An antibody Fv against a GyrI-like domain

A glutamate projects from a helix of our target, with greasy side chains to one side and arginines to the other. The target is a GyrI-like small molecule binding domain-containing protein from a Methanophagales archaeon. Every structure and outcome here is computed, and none is measured.

The target sequence: MKLAESGEVKVKTTKPQEVAFAVHKGSYQKLGEVFGKLVQWMEENRYAIVGPSVTVCYNDPHTTPEEELVSECQFPVRKRR

The starting Fv: VH: QVQLQQSGPGLVKPSQTLSLTCTVAGGSVSSNTIYWSWIRQPAGKGLEWIGRILYNVNTNYNPSLKSRVTISVDTSKNQFSLRLSSVTAEDTAVYYCARFSLLAGEFERGMDVWGKGTTVTVSS VL: AIRMTQSPSSLSASVGDRVTITCQASQDIGDDVNWYQQKPGKAPKLLIYVTDNLHTGVPSRFSGSGFGTDFTFTISSLQPEDIATYYCQQILSKQRTFGQGTKLEIK

Numbering runs sequentially along each chain, and binder residues carry VH or VL. That glutamate is the target's E43, initially paired with VH R52, VH R109 and VL R96. VH loops cover the target's V39, I49 and F75, while VL aspartates meet its R46, R80 and R81. We compare each candidate with the template, the best design so far.

We begin with VH L103Y and VL T51W. The CDR-H3 leucine rests on the target's I49 and V50; the threonine has no steady contact. The predicted call: worse. No reliable pose emerges, so although bulk may be the trouble, we cannot blame either substitution.

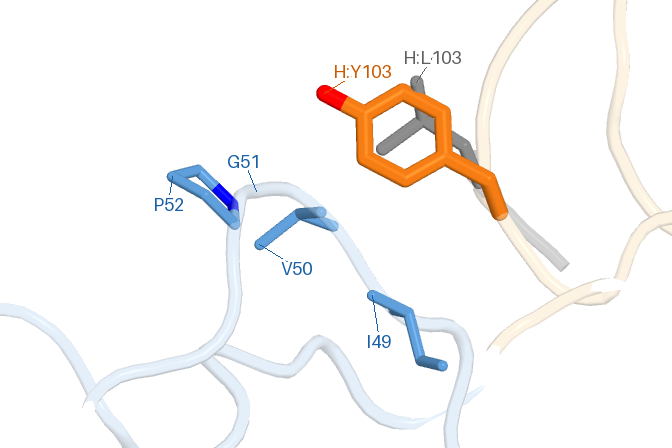
VH L103Y beside target I49, V50, G51 and P52, with the old side chain gray, the new orange and target residues blue. Dashes in these pictures mark polar contacts in a single prediction; the text counts only contacts that most of the models share.

Next is VH N56K, in CDR-H2, where the asparagine grazes target G32. Relative to the template, the model suggests it favors complex formation. The lysine makes no steady contact, but VH Y55 and V57 settle on G32, and VH Y35 hydrogen-bonds to target E43 as VH R52 lets go. The benefit may be indirect. This becomes the template.

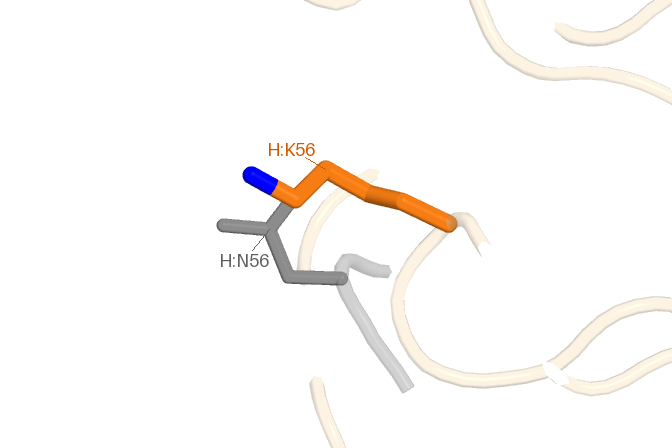
VH N56K, with no target residue near enough to draw.

VH T33I and Y55Q change a threonine lying against target I49 and F75 and a tyrosine against G32 and F35. With both in place, the target is predicted to be engaged less well. The isoleucine keeps the threonine's partners, while the glutamine only brushes the tyrosine's. Lost ring packing is a plausible cause, though not isolated.

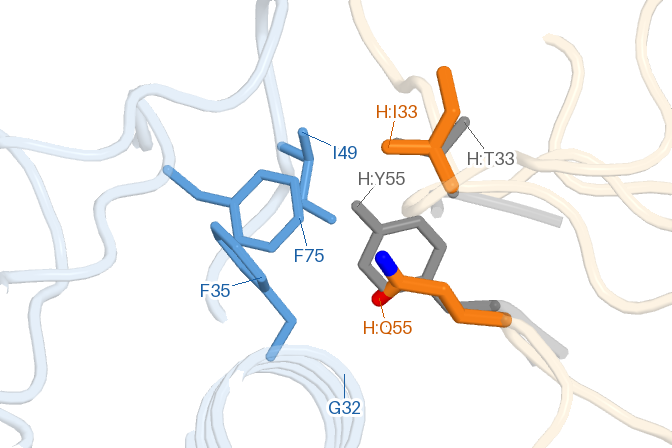
VH T33I and Y55Q with target G32, F35, I49 and F75.

VH L102F alters a CDR-H3 leucine that touches target E43 and I49. Predicted binding is far weaker. The ring meets V39 and E43 but leaves I49, the pose shifts, and VH N32 loses target S53 and F75. The ring probably fits this space poorly.

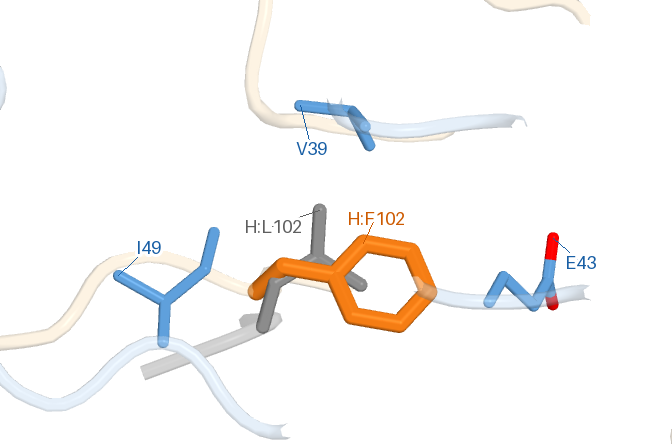
VH L102F with target V39, E43 and I49.

Now take VH L103T with G105S. The leucine covers target I49, V50 and G51; the glycine has no steady partner. The computed call: much worse. Threonine scarcely reaches I49, serine finds nothing, and VH N32 again loses its hold. Reduced nonpolar cover could explain this, as could losing glycine's flexibility.

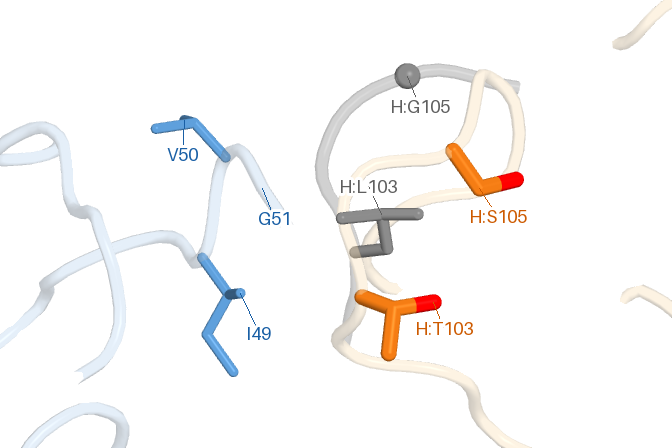
VH L103T and G105S with target I49, V50 and G51.

VH L103N changes that same leucine alone. In the model, it strongly disfavors complex formation. Asparagine just skims target G51, and VH N32 moves from S53 and F75 to F35. A short, polar amide seems a poor cover for this greasy patch.

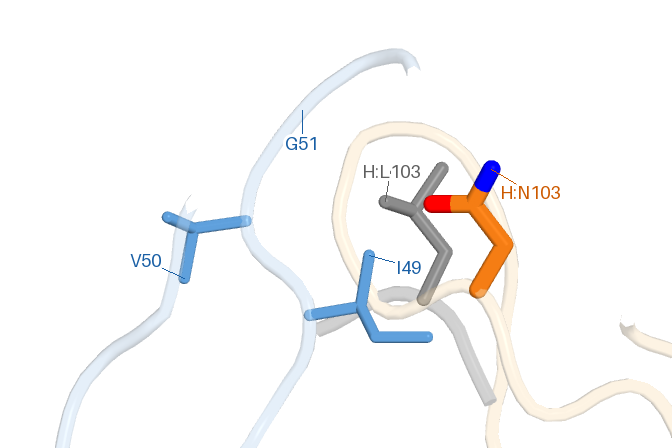
VH L103N with target I49, V50 and G51.

VH L102V comes with R109F. The leucine sits on target E43 and I49; the arginine pairs with E43 and leans on R80 despite their like charge. The target is predicted to be engaged far less well. Valine barely reaches V39 and I49, and phenylalanine barely reaches R80. Both packing and a salt bridge are lost, and either could matter.

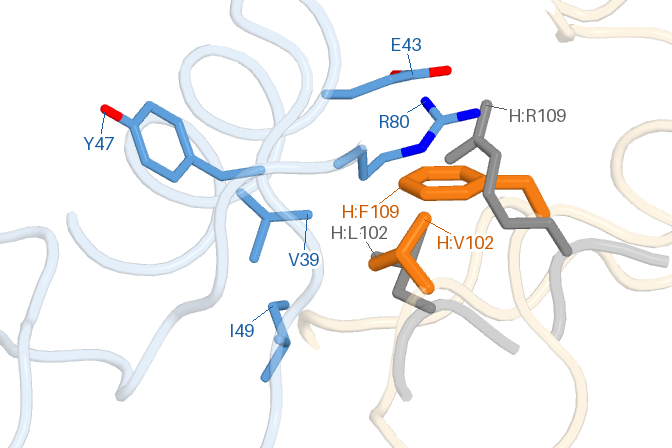
VH L102V and R109F with target V39, E43, I49 and R80.

In CDR-L1, VL G30Y replaces a glycine with no steady contact. Modelled binding is stronger. The tyrosine lies against target R46, framework VL F67 meets R81, and VH R52 regains E43. Filling empty space beside an arginine likely helps. We carry this forward.

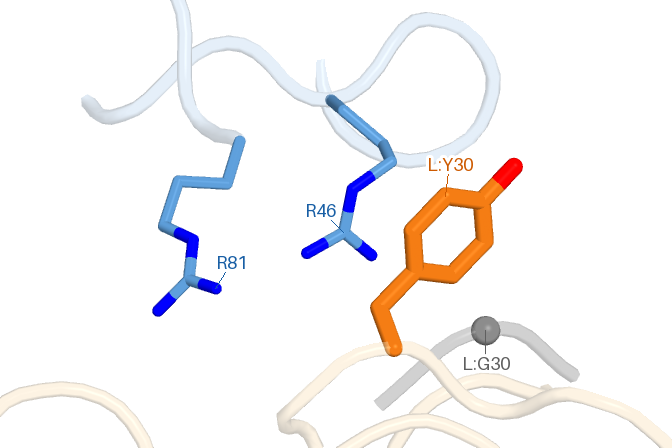
VL G30Y with target R46 and R81.

VH L102Y revisits the leucine on target E43 and I49. The predicted call: far worse. Like phenylalanine, tyrosine trades I49 for V39, and VH N32 loses S53 and F75. An aromatic ring here appears to unseat CDR-H1.

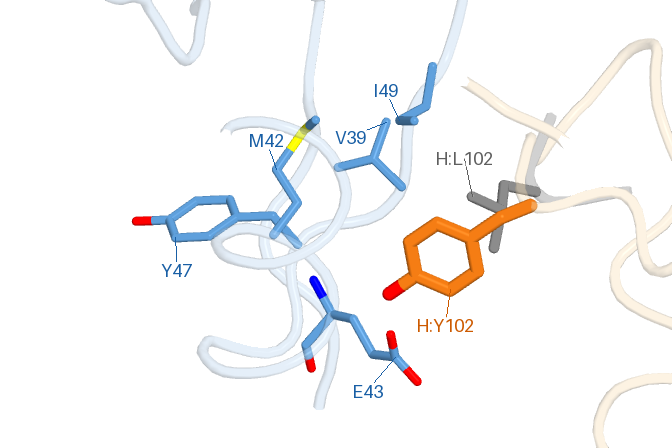
VH L102Y with target V39, E43 and I49.

VL Q95F changes a CDR-L3 glutamine with no steady target contact. It seems to leave predicted complex formation about unchanged. The phenylalanine finds no partner either, presumably why it matters little. The template stays.

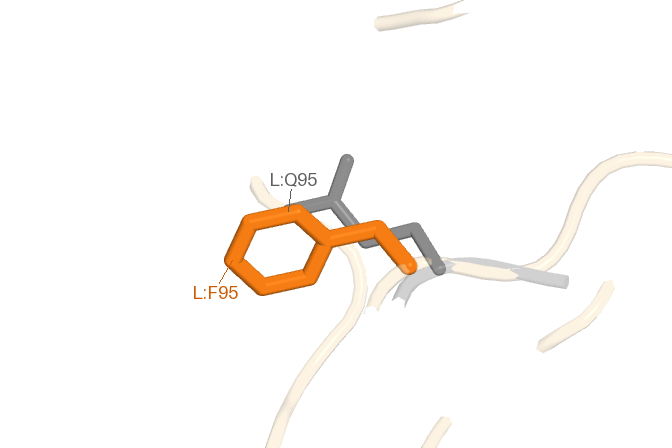
VL Q95F, with no target residue within drawing range.

VL Y30K replaces the tyrosine resting on target R46. The target is predicted to be engaged about as well as before. Lysine also packs on R46 despite its charge, suggesting that a ring is unnecessary. We keep tyrosine.

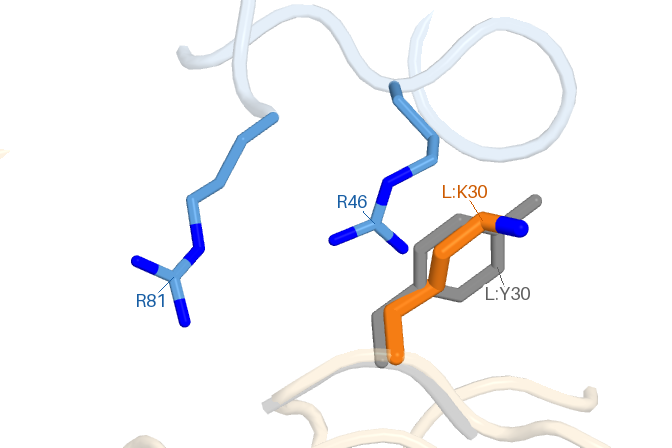
VL Y30K with target R46 and R81.

VH L103N returns, joined by E106Y. The leucine covers target I49 through G51; the glutamate has no steady contact. Expected binding is weaker. Asparagine touches I49 and tyrosine picks up V50, but VH N32 loses S53 and F75. The tyrosine may partly compensate, though asparagine alone was tried on a different template.

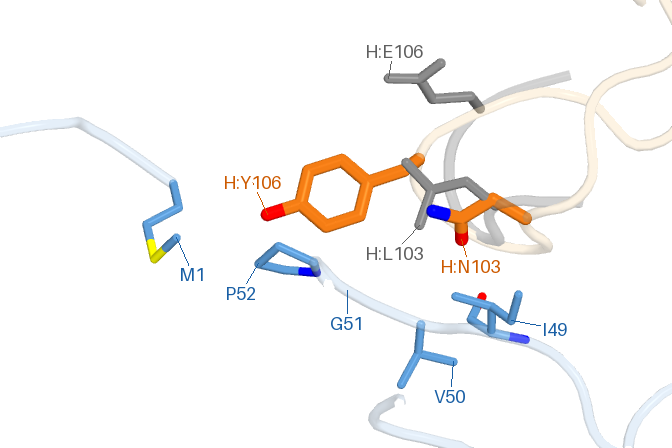
VH L103N and E106Y with target I49, V50 and G51.

VH Y35R replaces the CDR-H1 tyrosine that hydrogen-bonds to target E43. The computed call: much worse. The arginine forms a salt bridge with E43, but VH R52 loses its own, and VH T33 and N58 lose contacts too. Perhaps another positive charge merely competes for the glutamate.

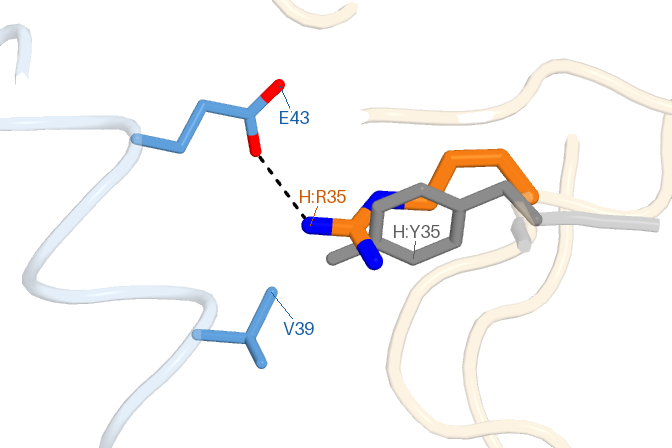
VH Y35R with target V39 and E43.

VH L103M again changes the leucine over target I49, V50 and G51. The model suggests complex formation is essentially unaffected. Methionine keeps I49 and G51, so a flexible nonpolar chain of similar size apparently serves. Leucine stays.

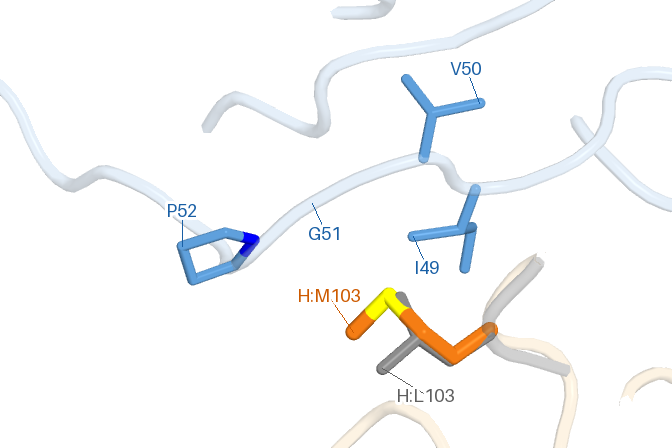
VH L103M with target I49, V50 and G51.

VL Y30F removes the hydroxyl from the tyrosine on target R46. Predicted engagement is about equal to the template's. Phenylalanine still lies against R46, so the hydroxyl seems dispensable. The template is unchanged.

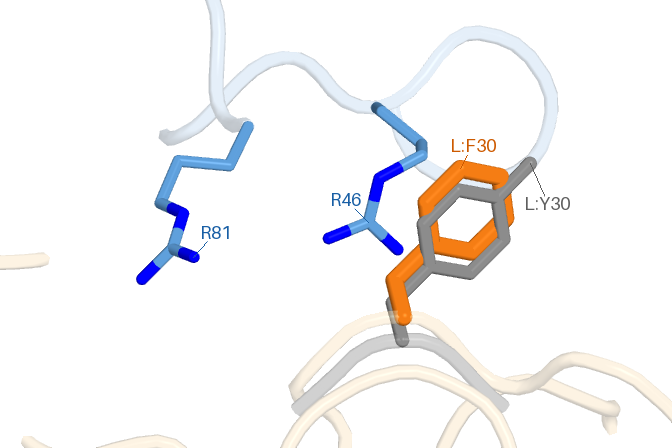
VL Y30F with target R46 and R81.

VH N32I comes with F100M. The asparagine hydrogen-bonds to target S53 and touches F75; the phenylalanine has no steady contact. Predicted binding is stronger. Isoleucine gives up the hydrogen bond and nestles against F35 and F75, methionine makes no steady contact, and VH E108 pairs with target R80. Nonpolar packing plausibly suits those rings, but we cannot divide the credit. Both substitutions are kept.

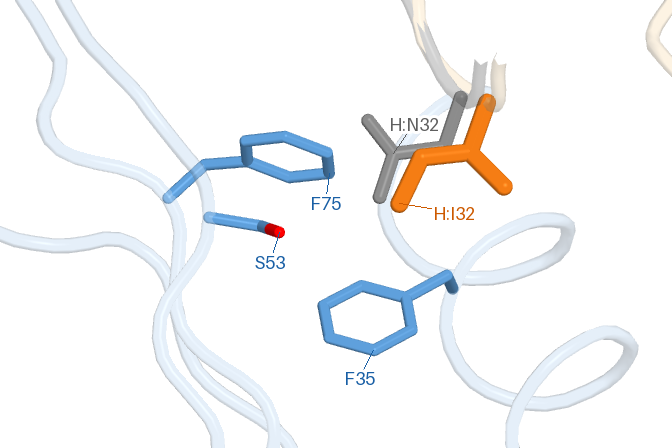
VH N32I with target F35, S53 and F75.

That gives the best design overall, carrying VH N32I, N56K and F100M with VL G30Y. It is predicted to be far better than the start, with a confidently modelled interface.

Its sequence: VH: QVQLQQSGPGLVKPSQTLSLTCTVAGGSVSSITIYWSWIRQPAGKGLEWIGRILYKVNTNYNPSLKSRVTISVDTSKNQFSLRLSSVTAEDTAVYYCARMSLLAGEFERGMDVWGKGTTVTVSS VL: AIRMTQSPSSLSASVGDRVTITCQASQDIYDDVNWYQQKPGKAPKLLIYVTDNLHTGVPSRFSGSGFGTDFTFTISSLQPEDIATYYCQQILSKQRTFGQGTKLEIK

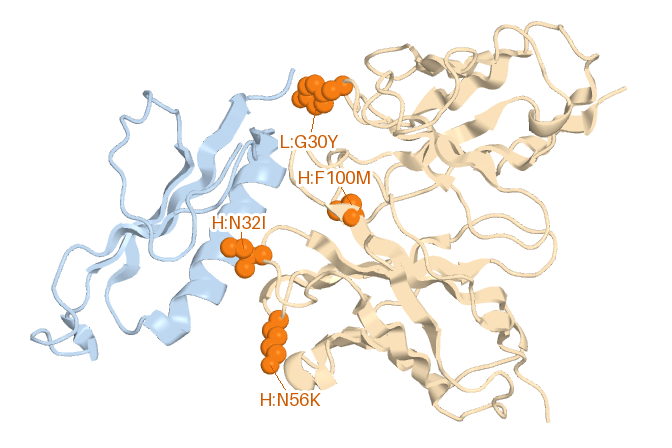
The final complex, with the target pale blue, the binder pale orange and side chains that differ from the start as orange spheres.

So what does this target want? The predictions favor medium-sized nonpolar side chains over its V39 and I49: leucine at VH 102, and leucine or methionine at VH 103, beside the backbone hydrogen bond from VH A104 to I49. Target F35 and F75 appear to welcome isoleucine at VH 32, tested only alongside methionine at VH 100. Target E43 is served by VH Y35 and R52, and lysine at VH 56 seems to help indirectly.

For the target's arginines, the predictions favor acidic partners at VL 31, VL 32 and VH 108, plus a side chain at VL 30 long enough to pack on R46, whether tyrosine, phenylalanine or lysine. They argue against aromatic rings at VH 102, short polar residues at VH 103, and arginine at VH 35, even though it offers a salt bridge.